# Design review: an antibody Fv against the toxin RelE

The target is the bacterial addiction module toxin RelE: MHRLLFTTQAKKDYEALHGKLKAQVDKGLERICKNPHVGKPLGGELKGSRSERVSSFRIIYRIYEKTVEVLVLVIEHRKSVYGGH

Starting Fv, numbered sequentially along each chain: VH: DVQLQESGPSLVKPSQTLSLTCSVTGDSITSDYWSWIRKFPGNRLEYMGYVDSDGNTFYNPSLKSRISITRDTSKNQYYLDLNSVTTEDTATYYCANYNGEYWGQGTLVTVSA VL: DIVLTQSPATLSVTPGNSVSLSCRASQSVGELLHWYQQKSHESPRLLIKAVEFRDSGIPSRFSGSGSGTDFTLSINSVETEDFGMYFCQQDGSRLDTFGGGTKLEIK

In silico complex, binder last:
């Protein structure tokens, strides 16, 4: 299992979570630690990072294989629900 | 443990294509992003580009018309081709995984008539 | 492109003293700022990832701080094996860039 590291922003994001959403994010973090490759690879400004969807939120993280670590960059509400809604 | 090693010619003539190989052992190249970085005389580092775990590429815009990064998953190797070189392309070339945890030893390529 | 400006260009220090190396970004890179060491005839070595997290095997005398555009690498009680080049690198934009480096040399 990979060890979790949190950036300052990710720590702040995580500490703002409560109730059901926090429980869902905790399960998402557990999935990532067991298999960090479950998240979708990102490109552009977030290249080298992966995204794991948790309800209406996403966990953006990086894998450091040498140290067996996952660095959580942000936990944020997924942007867009565009179109017909 | 993961090891990377660059190989290729140390001397290339102007206008030719510089071609390098990075051989990766200890991990599959499909499990990470793999980069080329070069260091010019005078200690300036330039990020050249990468190939991601799916085989998609990104290239430094200053090189985009001249650079190609490819891979051969059966040989566990990835490659740099830099076309139409000039003496300004003289540098030490490194392969590395994207997060910089593993680096090759570097290979000096001199572009000279 | 995000320009990383490192200062000073050269830093002369007596072993045992402490130093700070500066890296300033032309635009915010958030916390996606990393530090590398490169000694003569060696490849770059990752020291610190994402501002503050030391890579495996990096001594605790190395520490990093900062956010956004202003970053510092601190070396407490410099040892003789620490002399060499130090580069910052950002990957918080589409194109990764490196700073021009700081040479740490014996005084």
């Amino acid at each position: 299992m990979h060890r979790l590291l949190f950036t300052t922003q990710a720590k702040k994001d995580y500490e703002a979570l409560h109730g059901k959403l926090k429980a869902q994010v905790d399960k998402g973090l557990e999935r990532i630690c067991k298999n960090p490759h479950v998240g979708k690879p990102l490109g552009g400004e977030l290249k080298g990072s992966r995204s794991e969807r948790v309800s209406s939120f996403r966990i953006i993280y990086r894998i450091y294989e040498k140290t067996v670590e996952v660095l959580v960059l942000v936990i944020e509400h997924r942007k867009s629900v565009y179109g017909g809604h | 443990d993961v090891q990377l090693q660059e190989s290729g010619p140390s001397l290339v003539k102007p206008s030719q294509t510089l071609s390098l190989t990075c051989s990766v052992t200890g991990d599959s190249i499909t499990s990470d992003y793999w980069s080329w970085i070069r260091k010019f005389p005078g200690n300036r580092l330039e990020y050249m580009g990468y190939v991601d775990s799916d085989g998609n590429t990104f290239y430094n815009p200053s090189l985009k018309s001249r650079i190609s990064i490819t891979r051969d998953t059966s040989k566990n190797q990835y490659y740099l081709d830099l076309n139409s070189v000039t003496t300004e392309d003289t540098a030490t070339y490194y392969c590395a995984n994207y997060n910089g945890e593993y680096w090759g030893q570097g290979t000096l390529v001199t572009v000279s008539a | 492109d995000i320009v990383l400006t490192q200062s000073p260009a050269t830093l002369s220090v007596t072993p045992g003293n402490s130093v700070s190396l500066s890296c300033r970004a032309s635009q915010s890179v958030g916390e996606l700022l990393h530090w590398y060491q490169q000694k003569s005839h060696e490849s770059p070595r990752l020291l610190i990832k994402a501002v503050e997290f030391r890579d495996s095997g990096i001594p605790s005398r190395f520490s990093g701080s900062g956010s956004g555009t202003d970053f510092t690498l601190s070396i407490n009680s410099v040892e003789t094996e620490d002399f060499g080049m130090y580069f910052c690198q950002q990957d918080g934009s589409r194109l990764d860039t490196f700073g021009g480096g700081t040479k740490l040399e014996i005084k």

All structures and effects on binding here are a prediction model's estimates, presumably reasonable but not measured.

## Trial 1: VL 34

The mutation is H to Y at VL position 34, and predicted binding is far weaker than for the starting design, which serves as the template. VL H34, in CDR-L1, only grazes target R62 and Y64. With tyrosine there, the model cannot place the Fv reliably. The larger ring may not fit, although there are no new contacts to confirm this.

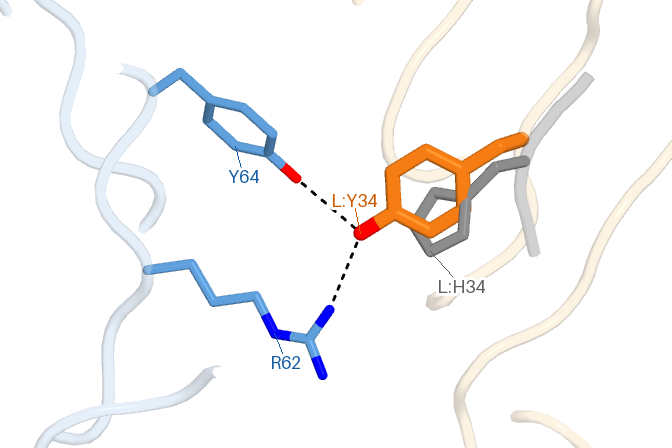
H to Y at VL position 34 near target R62 and Y64, with the old side chain gray, the new one orange and target residues blue. The close-ups each come from a single predicted structure, whose polar contacts are dashed; the text counts only contacts that most of the models share.

## Trial 2: VL 31

Changing E to N at VL position 31 scores below the template. In CDR-L1, the glutamate rests against target T7 and T8 and hydrogen-bonds to the backbone of T8 and Q9. Asparagine keeps only the contact with T7. Target T8 and Q9 lie at the start of a helix, where exposed backbone NH groups commonly welcome a carboxylate, so a shorter, neutral amide is probably a poorer partner.

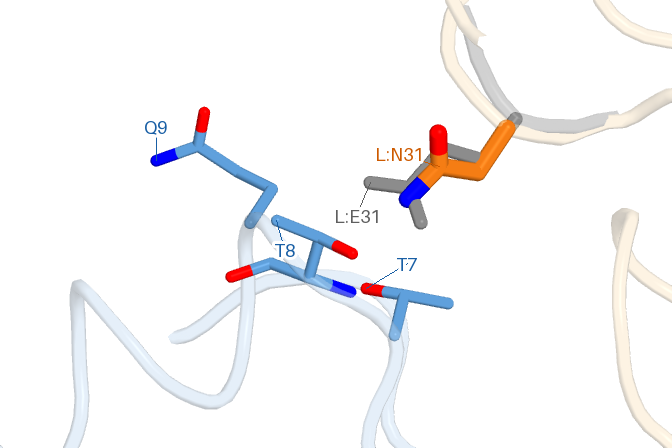
E to N at VL position 31, with target T7, T8 and Q9.

## Trial 3: VH 101, VL 32 and VL 92

This trial combines E to R at VH position 101, L to E at VL position 32 and G to N at VL position 92. Predicted binding is much weaker. In the template, VH E101 lies against target Y64 and K66 and bonds to the backbone of E65 and K66. VL L32 covers target L73, while VL G92 brushes target E45.

The variant has no dependable binding geometry. An arginine beside target K66 and a carboxylate against hydrophobic L73 are both plausible causes, but their effects cannot be separated.

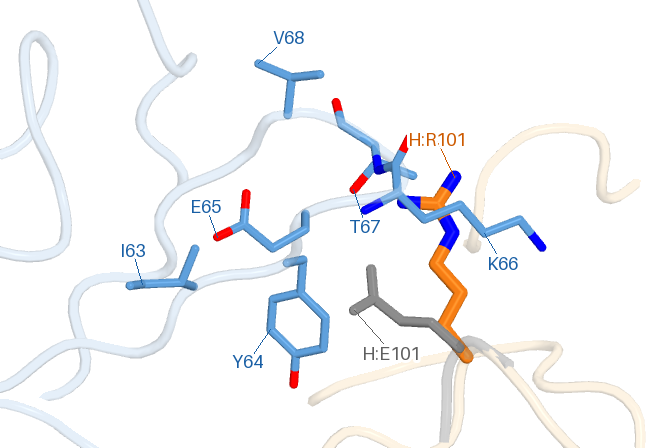
E to R at VH position 101, overlaid on the template's pose beside target I63 through V68.

## Trial 4: VH 102, VL 91 and VL 95

With Y to F at VH position 102, D to Y at VL position 91 and L to F at VL position 95, the design scores far below the template. Beforehand, VH Y102 leans on target K66, VL D91 forms a salt bridge with target R62, and VL L95 lightly touches target K47. Afterward, the model finds no convincing complex. Trading the CDR-L3 salt bridge for a bulky ring is a likely cost, though the other mutations may contribute.

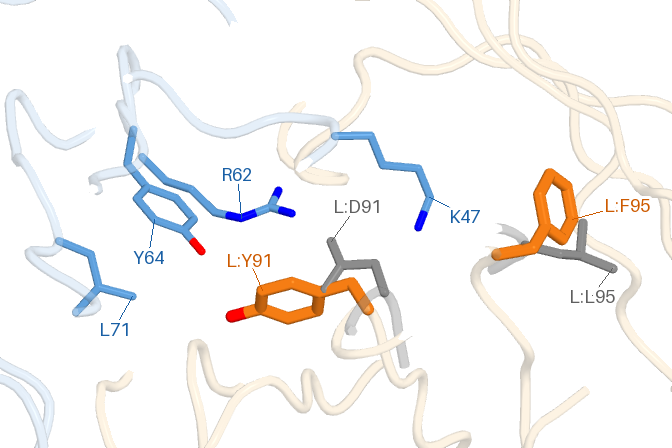
D to Y at VL position 91 and L to F at VL position 95, with target K47, R62, Y64 and L71.

## Trial 5: VL 53, 55 and 91

In VL, the mutations are F to Y at position 53, D to T at position 55 and D to S at position 91. Predicted binding becomes far weaker. VL F53, in CDR-L2, spans target L5 and L71; tyrosine keeps L5 and bonds to the backbone of target F6, while VL A50 takes up L71. VL T55 loses the aspartate's salt bridge to target K66, and VL S91 replaces the one to target R62 with hydrogen bonds.

VH E101 also gains a bond to the backbone of target T67. The new contacts apparently fail to make up for the lost charge pairs and altered packing.

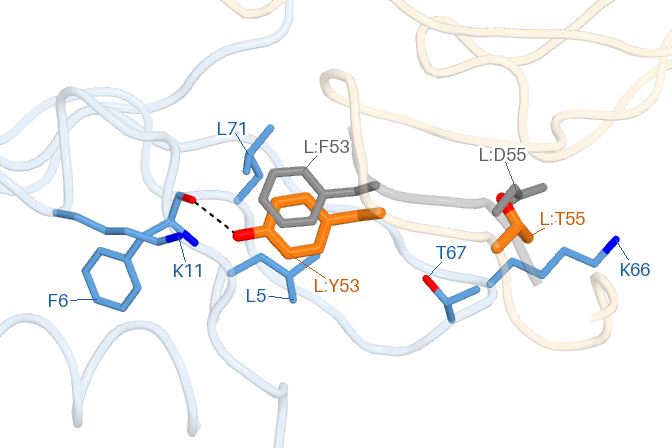
F to Y at VL position 53 and D to T at VL position 55, with target L5, F6, K66, T67 and L71.

## Trial 6: VH 50, 53 and 101

Here VH takes Y to K at position 50, S to L at position 53 and E to D at position 101. The result scores below the template. VH K50 still lies against target K47, but puts a positive charge where an aromatic ring was. VH L53, like the serine, makes only glancing contact. The shorter VH D101 stays on target K66 but loses Y64 and the backbone of E65. Either charge repulsion or lost reach could explain the decline.

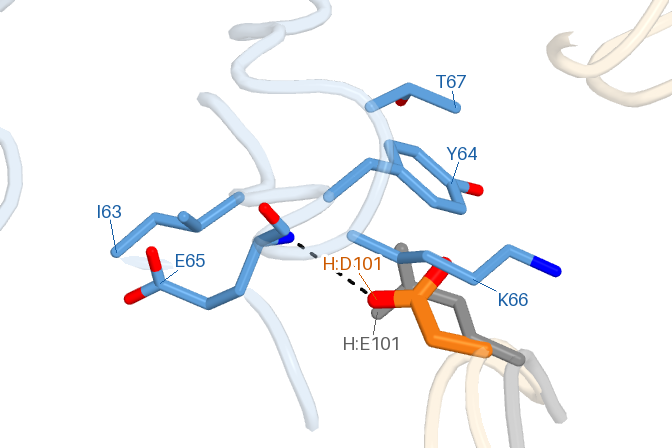
E to D at VH position 101, with target I63 through T67.

## Trial 7: VH 98, VL 55 and VL 92

Y to E at VH position 98 comes with D to Y at VL position 55 and G to K at VL position 92. Together they make predicted binding much weaker. VH Y98, in CDR-H3, sits against target K47 and G48; glutamate gives up G48 but forms a salt bridge with K47. VL Y55 rests on target T67 without the salt bridge to K66, and VL K49 loses its hydrogen bond to T67. VL K92 merely skims target E45. Adding complementary charges seems insufficient here, perhaps because partly burying them costs more than pairing returns.

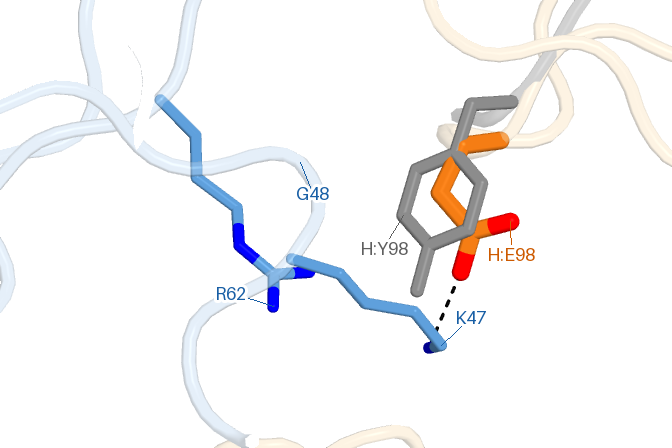
Y to E at VH position 98, with target K47, G48 and R62.

## Trial 8: VH 33, VL 32 and VL 49

The variant carries Y to Q at VH position 33, L to F at VL position 32 and K to V at VL position 49. It scores far below the template. VH Y33, in CDR-H1, bonds to the backbone of target L42 and covers G48, while VL L32 meets target L73. The framework residue VL K49 lies along target Y64, hydrogen-bonds to T67 and pairs with E69. With all of these altered, the Fv's placement is uncertain, and no single mutation can be blamed.

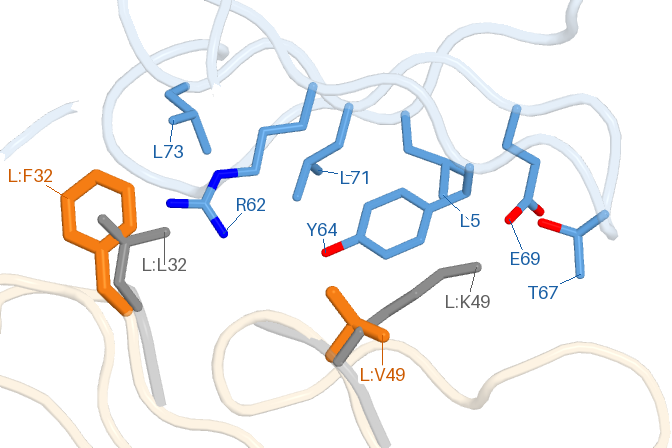
L to F at VL position 32 and K to V at VL position 49, overlaid on the template's pose near target Y64, T67, E69 and L73.

## Trial 9: VL 56

Mutating S to E at VL position 56 leaves predicted binding essentially unchanged, and the template keeps its serine. Both side chains sit at the fringe of target K66 and T67. The glutamate forms no salt bridge, which suggests that merely being near a lysine adds little.

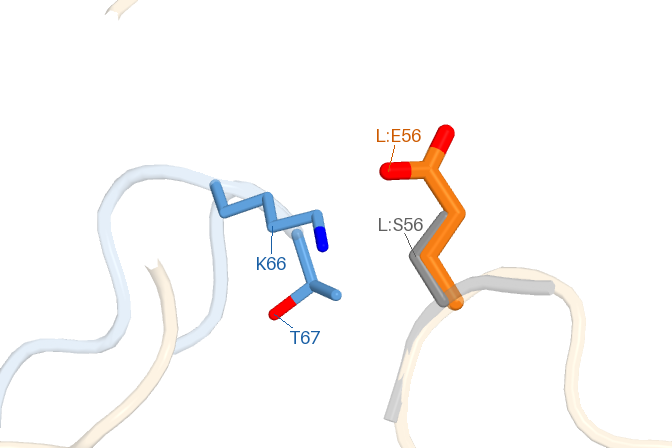
S to E at VL position 56, with target K66 and T67.

## Trial 10: VL 53

F to E at VL position 53 gives far weaker predicted binding. The phenylalanine covers target L5 and L71, a hydrophobic patch on the strands, and the glutamate variant yields no trustworthy arrangement. A carboxylate presumably removes that packing while bringing a charge to a surface that cannot satisfy it.

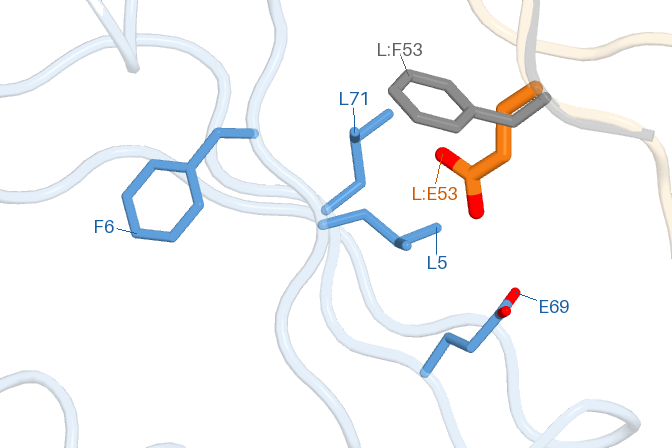
F to E at VL position 53, overlaid on the template's pose near target L5, F6, E69 and L71.

## Trial 11: VH 98

Y to V at VH position 98 scores above the template and is carried forward. The tyrosine presses against target K47 and G48, whereas valine hardly reaches G48. Around it, framework VH Y47 now meets target K47, and VH N99 gains a hydrogen bond to the backbone of G48. The backbones of VL S93 and R94 release K47.

Valine contributes little directly, so the benefit probably comes from letting its neighbors settle differently around this target loop.

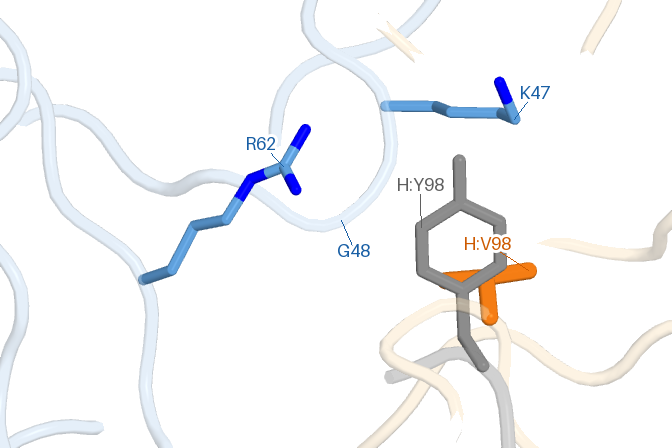
Y to V at VH position 98, with target K47, G48 and R62.

## Trial 12: VH 50, VL 31 and VL 55

The new template receives Y to F at VH position 50, E to N at VL position 31 and D to N at VL position 55. Predicted binding is much weaker. VH F50 preserves the contact with target K47. VL D55 only grazes target T67 in this template, as does its replacement. VL N31 bonds to target T7 but loses the backbone of T8 and Q9, echoing trial 2.

Elsewhere, VL S56 gains contact with target T67 and VL R94 regains K47. The loss at the helix probably matters, but the contacts do not explain the size of the drop.

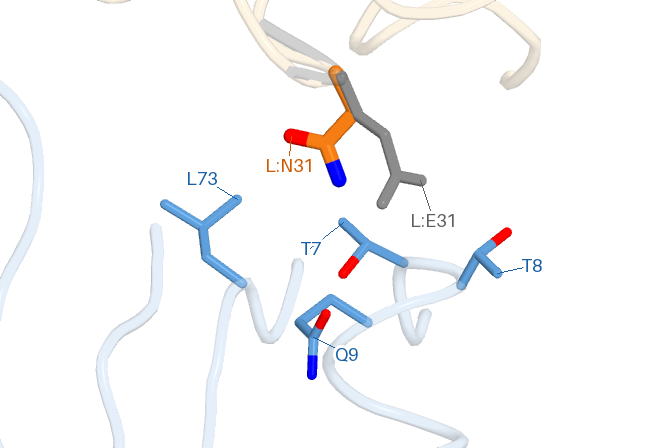
E to N at VL position 31, with target T7, T8, Q9 and L73.

## Trial 13: VL 52

With E to Q at VL position 52, predicted binding is stronger, and this variant becomes the template. VL E52, in CDR-L2, has no consistent target contact, and glutamine only just reaches target T8. So slight a contact does not explain the gain. Removing an unpaired negative charge near the interface is one possible reason.

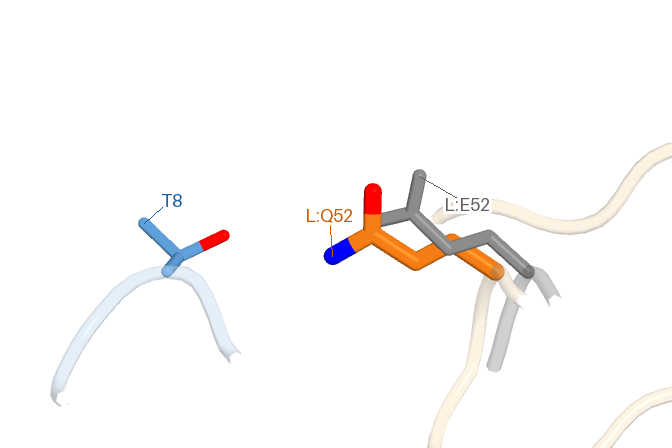
E to Q at VL position 52, with target T8.

## Trial 14: VH 98, VL 31 and VL 55

This trial makes V to T at VH position 98, E to D at VL position 31 and D to N at VL position 55. It scores far below the template. VH T98 and VL N55 remain marginal contacts. VL D31 keeps target T7 and bonds to T8, but no longer reaches the backbone of Q9. VH N99 shifts its hydrogen bond from target G48 to I63, while VL A50 and D91 add contacts with target L71 and R62, respectively.

Length may matter as well as charge at VL 31. However, VL N55 also appears in trial 12, so losing that charge could contribute to both large drops.

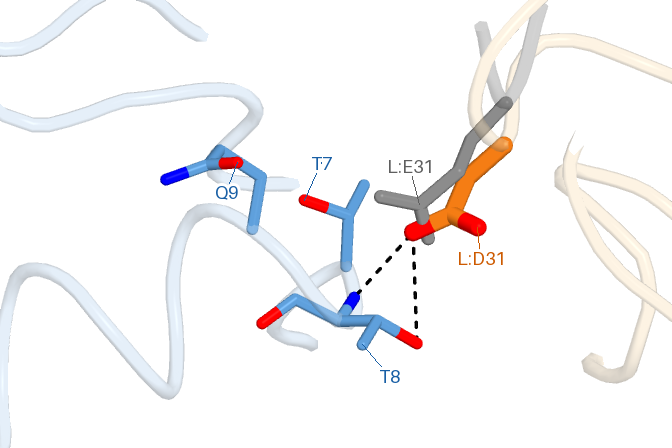
E to D at VL position 31, with target T7, T8 and Q9.

## Trial 15: VH 31, VH 101 and VL 53

S to H at VH position 31, E to M at VH position 101 and F to W at VL position 53 together give weaker predicted binding. VH H31 stays at the edge of target H37 and R50. VH M101 retains target Y64 but loses the backbone bonds to E65 and K66. VL W53 keeps target L5 and F6 and bonds to the F6 backbone, yet leaves L71, as tyrosine does in trial 5.

In addition, VL D55 approaches the like-charged target E69, and VL K49 loses its bond to T67. Any of these shifts could play a part.

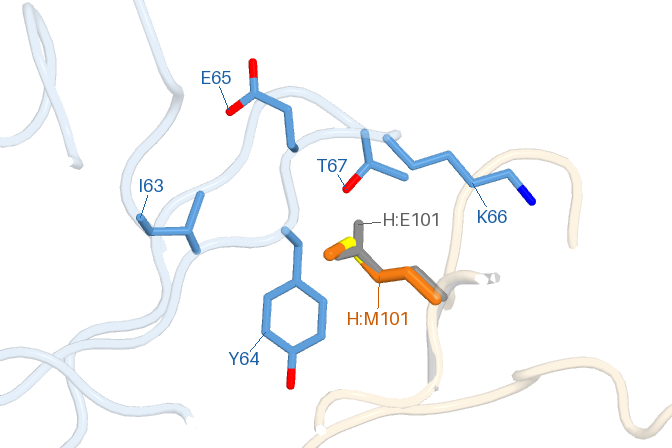
E to M at VH position 101, with target I63 through T67.

## Trial 16: VH 53, 99 and 101

The VH mutations are S to L at position 53, N to L at position 99 and E to A at position 101. The variant scores above the template, and all three are kept. VH L53 settles onto target P41, which serine only brushes. VH L99 trades a hydrogen bond to target G48 for packing across G48, R62 and Y64. VH A101 gives up the glutamate's wider contacts but bonds to target K66 through its own backbone. VH Y33 leaves target P41 and gains a bond to the backbone of S49.

Added nonpolar contact plausibly outweighs the lost polar bonds, but no mutation is isolated. VH L53 also appears in trial 6, so it does not guarantee a gain.

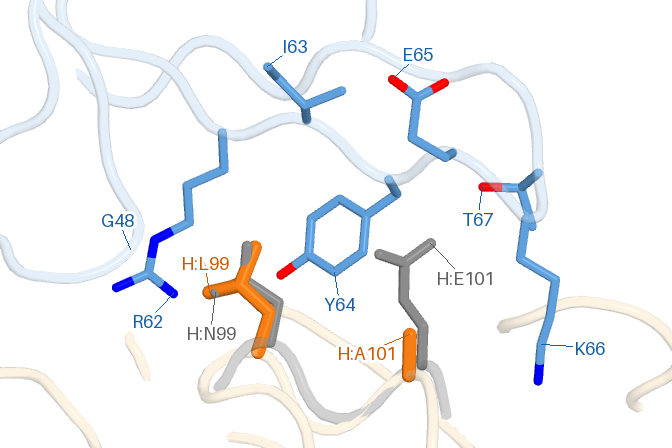
N to L at VH position 99 and E to A at VH position 101, with target G48 and R62 through T67.

## The resulting design

The best design comes from trial 16, with predicted binding far stronger than at the start and a confidently modelled interface. It differs from the starting Fv by VH L53, V98, L99 and A101, and VL Q52.

Final Fv: VH: DVQLQESGPSLVKPSQTLSLTCSVTGDSITSDYWSWIRKFPGNRLEYMGYVDLDGNTFYNPSLKSRISITRDTSKNQYYLDLNSVTTEDTATYYCANVLGAYWGQGTLVTVSA VL: DIVLTQSPATLSVTPGNSVSLSCRASQSVGELLHWYQQKSHESPRLLIKAVQFRDSGIPSRFSGSGSGTDFTLSINSVETEDFGMYFCQQDGSRLDTFGGGTKLEIK

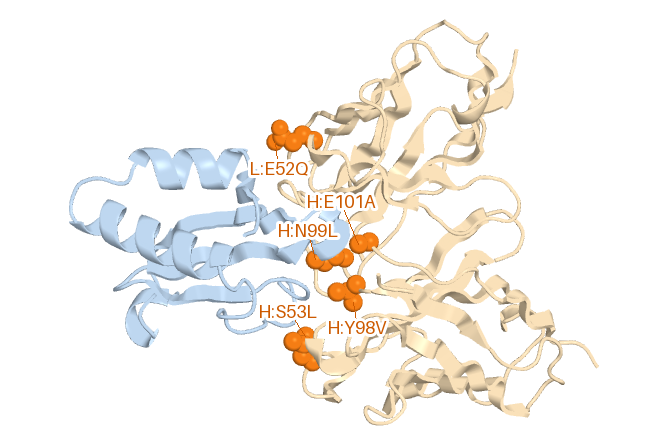
The whole final complex, with RelE pale blue, the Fv pale orange and side chains that differ from the start as orange spheres.

## What the predictions favor against RelE

Along the target loop from P41 to S49, the predictions favor aromatic and nonpolar side chains. VH Y33 bonds to the loop's backbone, VH L53 covers P41, and VH Y47 and Y50 lie against target K47, whose charge pairs with VL D96. In CDR-H3, compact valine is preferred to tyrosine at VH 98. Leucine at VH 99 and alanine at VH 101 are supported only together with VH L53, while VH Y102 keeps its place against target K66.

On the strands, the favored design puts hydrophobic VL F53 over target L5 and L71, and VL L32 on L73. It retains salt bridges from VL D91 to target R62 and from VL K49 to target E69. At the start of the helix, glutamate is preferred at VL 31, reaching the backbone of target T8 and Q9, with neutral glutamine nearby at VL 52.

Single mutations argue against tyrosine at VL 34, asparagine at VL 31 and glutamate at VL 53. Combined mutations suggest, less firmly, keeping VL D55 and D91 and avoiding positive charges beside target K47 and K66. A new hydrogen bond or salt bridge is not enough reason to accept a mutation, since several variants gain one and still have weaker predicted binding.